# Fitting a nanobody to an acidic, partly oily patch on an ArsR regulator

A surface that mixes carboxylates with hydrophobic side chains asks two things of a binder. The oily groups gain from being covered, while the acids resist losing their water unless a hydrogen bond donor or a positive charge takes its place. The site considered here, on an ArsR family transcriptional regulator from Alphaproteobacteria, posed that problem across a helix and the strands beside it.

The binder was a nanobody, and a script chose the substitutions, making each mutant from the best design so far. All structures and binding outcomes here were predicted in silico, not measured.

Target sequence: MIWPVRQVATEKRRLEVLRYLASVGGYEANASLIKEHLRYVGVPTSGDELDACLMWLADFDLVIPRRFVYSANAGQSSELIVRVTETGRDVAQGYQAVPGIMQPDP

Starting nanobody: QVQLQESGGGLVQPGGSLRLSCAASGFTFSSTNFRWYRQAPGEEREFVAFIGKSTGWTNYADSVKGRFTISRDNGKNTLYLQMNSLKPEDTAVYFCVAALEPGERSWGQGTQVTVSS

Co-folded model of the target and the binder:
């Protein structure tokens, strides 16, 4: 594994999370939908990789992850819901650059 | 001056419990995301747990899920790690980590946890 290739994938993953969330109504989605989008755009992402990405993005106030707990037929279930912030939308659209995030194409 | 000071480490038998504390100063604690990392000899630092500033979202490495609990007391500027059901594999130096600026993290000096019979 070469560190430049790993860094490019990491930076693209961060951008594509923000772009996806900026594109959906309500600016939030569950983690499973985010993973599916990432697979679609060519950045397949494990659960651990997504968690690291979301924690990194949360550090810079680009996303707000939250655990949503609800009752289901077999008891309690939980789901990770991620909301993109206004700043996160600006980054997704290229209006603001953040080191460690790939810049979007014009 | 940013300071992070861990405490509560020590020697414990397998199956035992420890609570680590991280006293923080020099920045606005309540506006900061925190992590615990650990490092065993000869290994790279490993993520253990995360706690967020806004929603209190927590996340854990699979190896500690269900056994460790991260928490924070914003009134005391203190981060905690409750460690239960300790295993020899948990032996490491444990660091608290604050995310202060984009791309910047402040690390404590670490506290040793040794799990041995």
């Amino acid at each position: 594994m070469i560190w430049p290739v790993r860094q490019v994938a990491t930076e693209k993953r961060r951008l594509e999370v923000l772009r996806y969330l900026a594109s959906v109504g309500g600016y939030e989605a569950n983690a499973s939908l985010i993973k599916e989008h990432l697979r679609y755009v060519g950045v397949p992402t494990s659960g651990d990789e997504l968690d690291a990405c979301l924690m990194w993005l949360a550090d810079f106030d680009l996303v707000i992850p939250r655990r949503f707990v609800y009752s289901a037929n077999a008891g309690q279930s939980s789901e990770l819901i991620v909301r993109v912030t206004e700043t996160g939308r600006d980054v997704a659209q290229g209006y603001q650059a953040v080191p460690g995030i790939m810049q979007p194409d014009p | 001056q940013v300071q992070l000071q861990e405490s509560g480490g020590g020697l414990v038998q397998p199956g035992g419990s420890l609570r680590l504390s991280c006293a923080a100063s020099g920045f606005t604690f309540s506006s900061t995301n925190f992590r615990w990392y650990r490092q065993a000899p000869g290994e790279e630092r490993e993520f253990v747990a995360f706690i967020g500033k806004s929603t209190g979202w927590t996340n854990y490495a699979d190896s500690v899920k269900g056994r460790f609990t991260i928490s924070r007391d914003n009134g005391k500027n203190t981060l905690y790690l409750q460690m239960n059901s300790l295993k020899p594999e948990d032996t490491a130096v444990y660091f608290c980590v604050a995310a202060l600026e984009p791309g910047e993290r402040s690390w404590g000096q670490g506290t040793q946890v040794t799990v041995s019979s």

Residues are numbered sequentially along each chain, without an antibody numbering scheme.

In the starting model, the target's D59 met the nanobody's N33 and R35 from CDR1 and R105 from CDR3. The target's M55 lay against the binder's F47, F50, W57 and N59. Around these, binder K53 paired with target D61, binder T55 reached target P65 and R66, and binder P102 rested on target F60.

## R105H

The calculation favored R105H. In CDR3, R105 had formed a salt bridge with the target's D59, whereas the histidine only grazed that residue. Losing an ion pair does not obviously explain a gain. One possibility is that D59, already paired with the binder's R35, had little use for another long, flexible cation. H105 was carried forward.

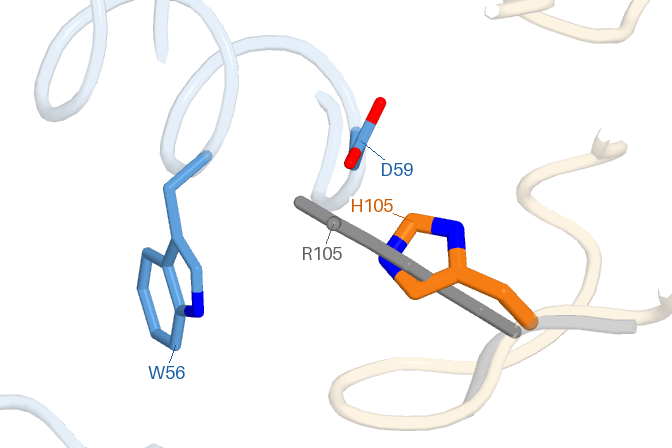
R105H beside target W56 and D59, with the old side chain in gray, the new one in orange and target residues in blue, as in all the close-ups. These views use one predicted model apiece and draw its polar contacts as dashes; the text goes by what most predictions agree on, which may be fewer bonds.

## F34L

F34L was a poorer predicted binder than the best design so far. Neither side chain at this CDR1 position made lasting contact with the target, so the interface offered no direct explanation. This position usually points into a nanobody's core, and a smaller residue may have given less support to its neighbors N33 and R35. F34 stayed.

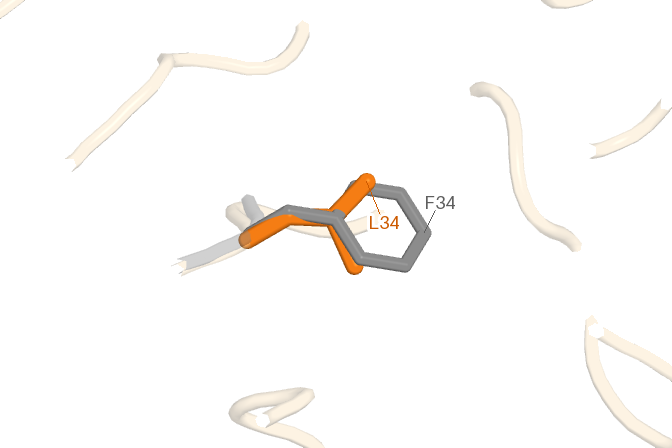
F34L in close-up, with no target residue near enough to draw.

## S54E

Placing glutamate in CDR2 with S54E was predicted to weaken binding. The serine had no stable partner on the target, and the glutamate found none either. Extra negative charge near an acidic site could have been a cost, though no specific contact showed it. The serine was retained.

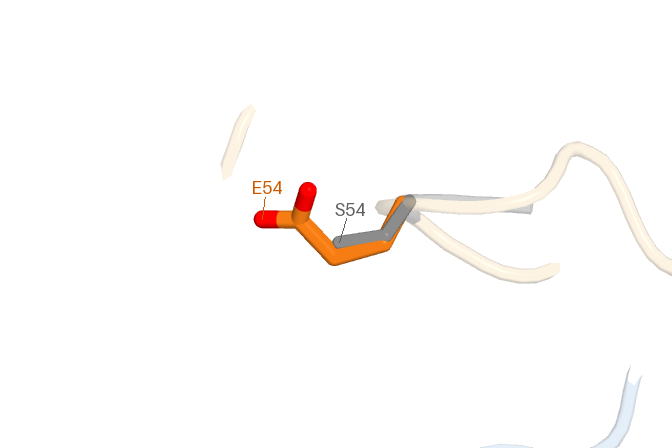
The S54E substitution, with no target residue within drawing range.

## R35T + P102L

The pair R35T + P102L was strongly disfavored by the calculation. Beforehand, R35 in CDR1 had made a salt bridge with the target's D59, and P102 in CDR3 had leaned on the target's F60. The mutant could not be placed on the target with confidence, so its contacts were unknown.

Threonine is too short and lacks the charge to imitate arginine, while leucine removes the backbone constraint that proline gives a loop. Either could have mattered, and both were discarded.

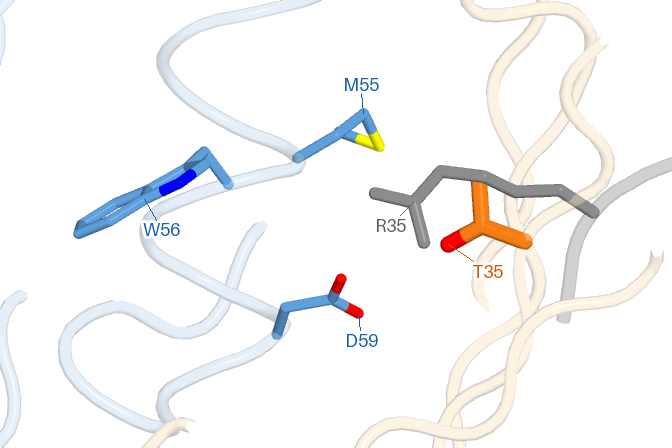
R35T with target residues M55, W56 and D59.

## R35Y + K53N

R35Y + K53N gave a far poorer predicted binder. Each substitution removed a cation from a salt bridge: R35 had paired with the target's D59, and K53 in CDR2 with the target's D61. No reliable binding pose emerged. Tyrosine and asparagine can donate hydrogen bonds, but neither offsets a carboxylate's charge. That was a plausible cause, although the two losses could not be weighed separately. The design kept R35 and K53.

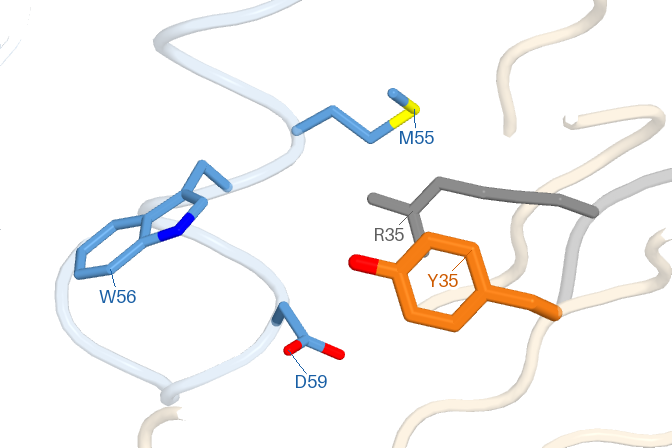
R35Y shown next to M55, W56 and D59 of the target.

## T55K

The calculation disfavored T55K. At this CDR2 position, threonine had hydrogen bonded to the backbone of the target's P65 and nestled against its R66. Lysine merely brushed target R66 and R67, while the binder's S54 picked up a hydrogen bond to the P65 backbone.

That replacement bond evidently did not make up the difference. A short side chain probably suited this strand better than a long one, particularly one bringing positive charge toward arginines. T55 remained.

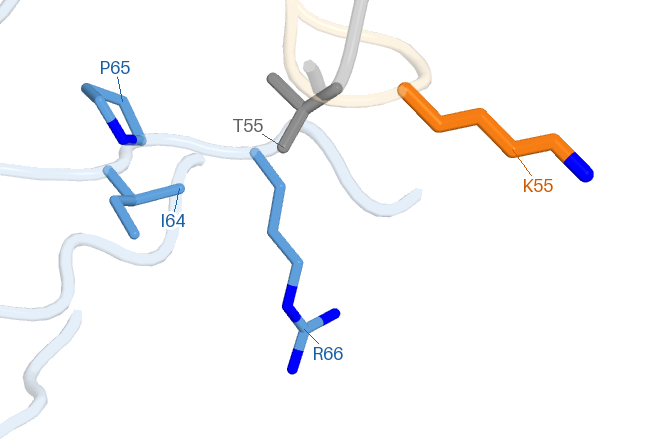
T55K alongside target I64, P65 and R66.

## F50M + N59D

Together, F50M + N59D were predicted to weaken binding severely. The binder's F50 had covered the target's M55, and the binder's N59 had sat against target D51 and M55. With both CDR2 residues changed, the model found no convincing pose.

Aspartate would have put a negative charge beside the target's D51, and methionine would have swapped a broad, rigid ring for a flexible chain. Their individual effects were unresolved, and neither was kept.

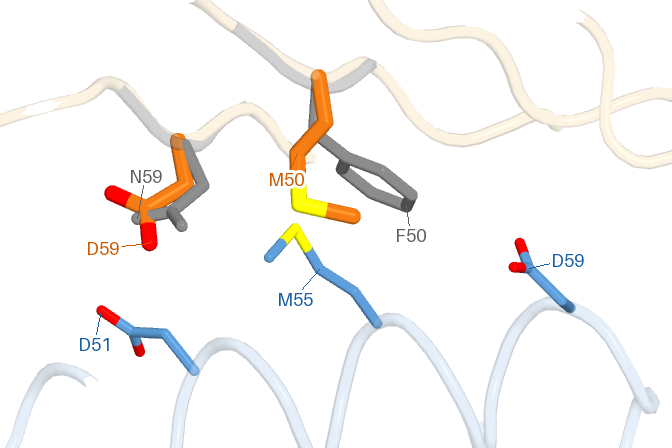
F50M + N59D laid onto the earlier design's pose, with target D51, M55 and D59.

## L100V + E104V

L100V + E104V made a better predicted binder. Neither CDR3 position held a steady contact with the target before or after, so direct interactions did not account for the gain. Branched valines may have restricted the loop usefully, or removing a glutamate may have eased the approach to an acidic surface. Neither substitution could be credited alone. Both joined H105 in the best design so far.

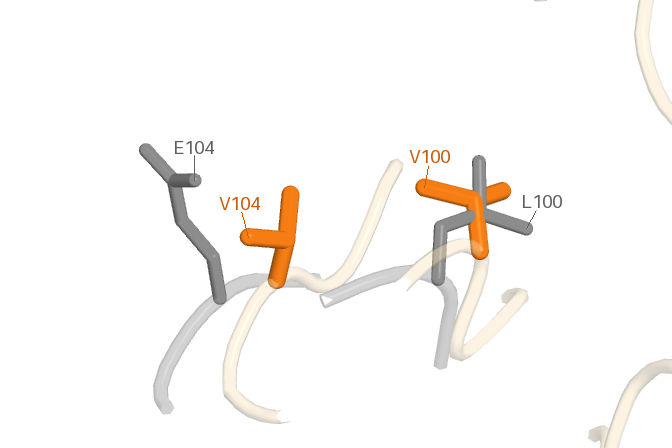
L100V + E104V, with no target residue close enough to appear.

## R35F + T55Q

Predicted binding fell sharply with R35F + T55Q. The substitutions replaced the arginine that paired with the target's D59 and the threonine that engaged target P65 and R66, and the resulting placement was too uncertain to interpret. A phenyl ring can neither balance an aspartate's charge nor donate a conventional hydrogen bond to it. Glutamine may also have been too long for the threonine's niche. The mutant was set aside.

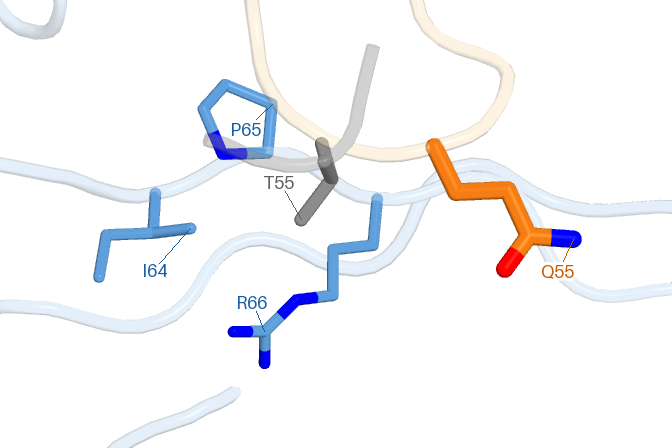
T55Q near the target's I64, P65 and R66.

## R35Y + G103R

The calculation heavily disfavored R35Y + G103R. R35 had been bridging to the target's D59, while G103 in CDR3 had made only glancing contact with the target's F60. Again, no trustworthy pose was found.

This mutant preserved the nanobody's net charge, which suggested that an arginine elsewhere was no simple substitute for one at position 35. However, replacing a loop glycine with a bulky residue could have done its own damage. Neither change went forward.

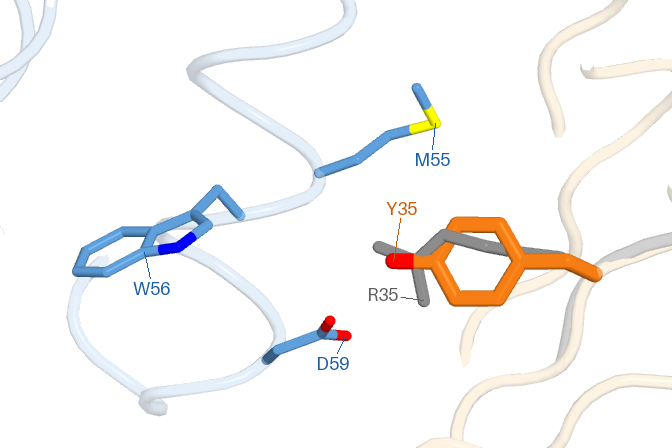
R35Y placed on the earlier design's pose, with target M55, W56 and D59.

## N33G

On its own, N33G produced a much poorer predicted binder. The asparagine in CDR1 had hydrogen bonded to the target's D59, and with glycine there the complex lacked a dependable pose. Glycine offers no side chain to the carboxylate and also loosens the backbone, so this small amide may have helped to fix the binder's position. N33 was kept.

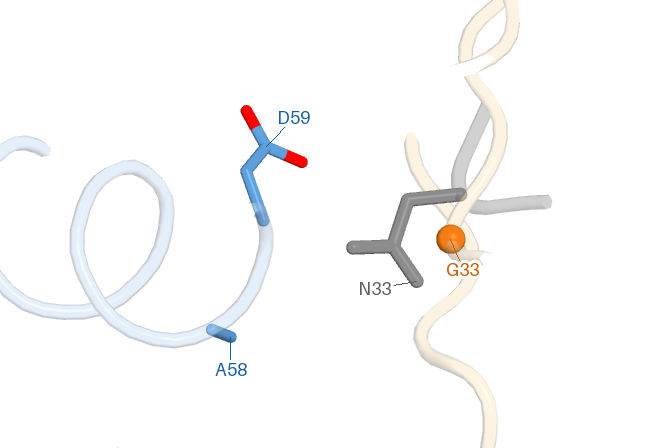
N33G with the target's A58 and D59.

## N33Q

N33Q, too, was predicted to weaken binding greatly. Glutamine preserved the hydrogen bond to the target's D59, and it also touched the target's A58 and bonded to its backbone. But the nanobody shifted, and its T55 lost both the hydrogen bond to target P65 and the contact with target R66.

The extra methylene apparently satisfied local partners at the expense of the fit farther away. Taken with the glycine result, this suggested that the position needed an amide of asparagine's length, and asparagine stayed.

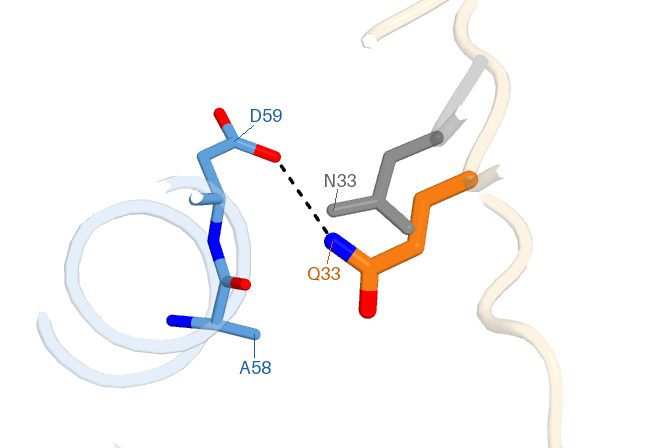
N33Q beside A58 and D59 of the target.

## G52H

G52H was predicted to strengthen binding. Glycine at this CDR2 position had no persistent contact, whereas histidine settled against the target's P65. The binder's T55 now also rested on P65, and its W57 gained contact with the target's D51.

The new side chain seems to have filled unused space and helped the surrounding loop sit more closely. A proline ring offers a compact nonpolar surface for such packing. H52 became part of the best design so far.

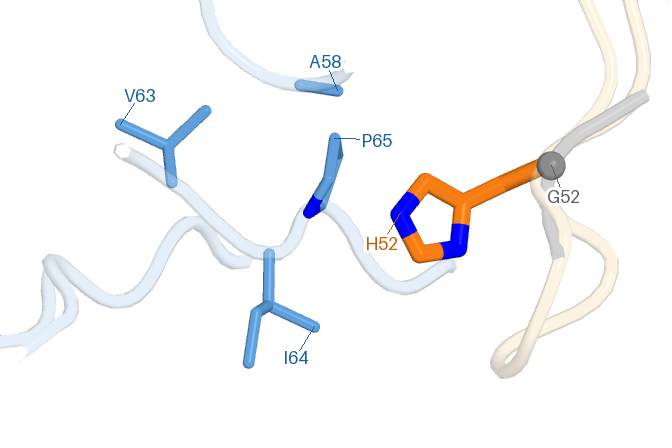
G52H with target residues A58, V63, I64 and P65.

## F50V

F50V was strongly disfavored by the calculation. Valine still touched the target's M55, as phenylalanine had, but the pose moved. The binder's N33 traded its earlier hydrogen bond with target D59 for packing on that residue and bonds to the backbone of target A58 and D59. Meanwhile, binder H52 came off target P65, and binder T55 lost its hydrogen bond there.

Hydrophobicity alone therefore seemed insufficient. The aromatic ring probably also set the spacing that let other contacts form, and F50 was retained.

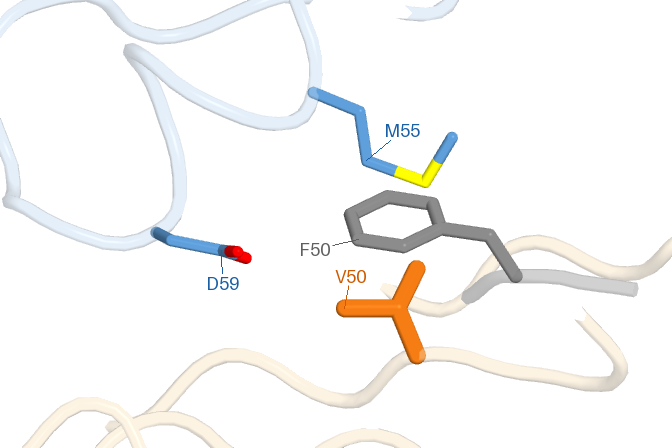
F50V shown with the target's M55 and D59.

## H52M + T55W

The combination H52M + T55W was a poorer predicted binder. Methionine maintained the contact with the target's P65 and also reached the target's A58. Tryptophan lay against target R66 but gave up the threonine's packing on P65 and its backbone hydrogen bond.

The loss of threonine was a reasonable suspect, given the earlier lysine result, but methionine's contribution was not isolated. Both substitutions were dropped.

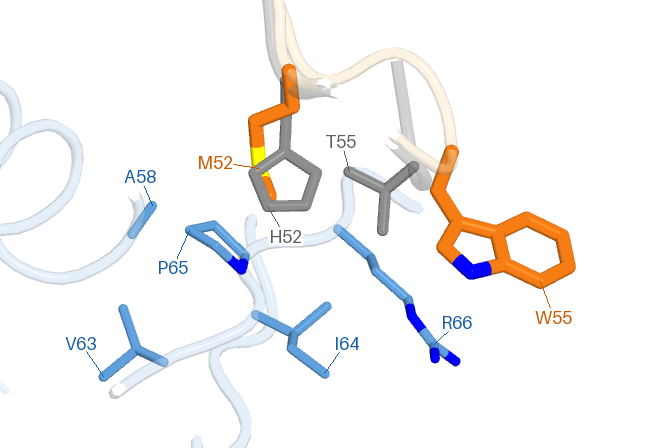
H52M + T55W among target residues A58, V63, I64, P65 and R66.

## H52E

H52E left predicted binding essentially unchanged. Glutamate lay against the target's P65 much as histidine had. Since such different side chains performed alike, the advantage over glycine probably came from occupying this space, with little dependence on the imidazole itself. The design kept H52.

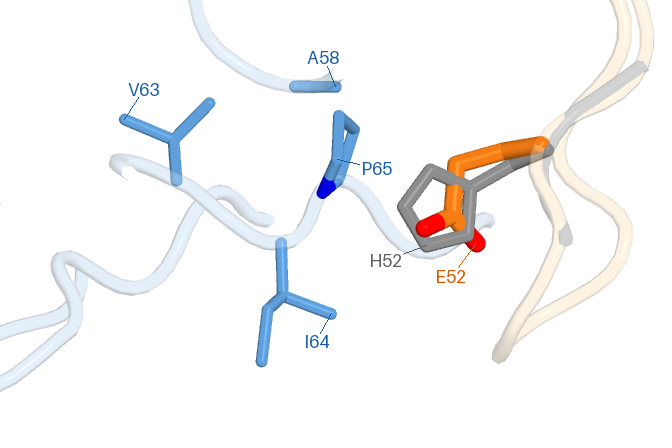
H52E next to the target's A58, V63, I64 and P65.

## What this target wants from a binder

The best design overall carried G52H + L100V + E104V + R105H. It was a far better predicted binder than the starting nanobody, with a confidently modelled interface in which H105 now hydrogen bonded to the target's D59.

Final nanobody: QVQLQESGGGLVQPGGSLRLSCAASGFTFSSTNFRWYRQAPGEEREFVAFIHKSTGWTNYADSVKGRFTISRDNGKNTLYLQMNSLKPEDTAVYFCVAAVEPGVHSWGQGTQVTVSS

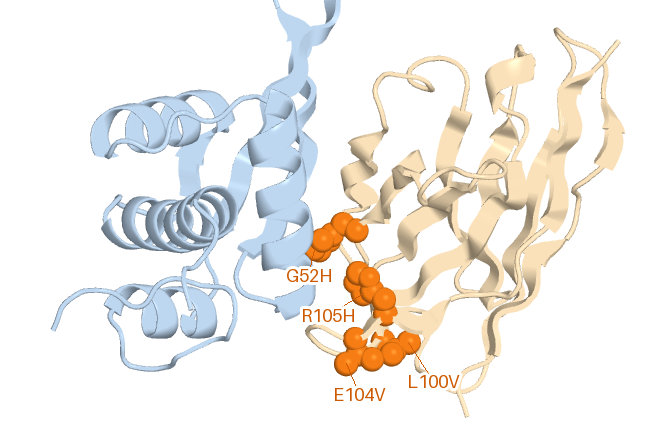
The whole final complex, with the target in pale blue, the binder in pale orange and the side chains that differ from the start as orange spheres.

The predictions favored precise partners for the target's D59: asparagine at binder position 33, arginine at 35, and histidine over arginine at 105. Every mutant lacking R35 lost its predicted pose, although each carried a second substitution. Binder K53 supplied the counter-charge for target D61, but was never changed alone.

Over the target's M55, the models favored a large aromatic side chain at binder position 50. Binder F47, W57 and N59 completed that patch, and P102 covered target F60, though none was tested individually. Near the target's P65, the calculation preferred a side chain to glycine at binder position 52, with histidine and glutamate about equal, and a small hydroxyl-bearing threonine at 55. Away from direct contact, it favored keeping F34 and S54 and installing V100 and V104 together.

The predictions argued against removing or lengthening the amide at 33, shrinking the ring at 50, replacing the arginine at 35, and putting a long or bulky residue at 55. They also warranted caution with new acids near the target's carboxylates, although glutamate was tolerated at 52, and the binder's D62 remained close to the target's D48 throughout as an untested pairing of like charges. Above all, they favored side chains whose size let the binder engage the target's D59, M55 and P65 at the same time.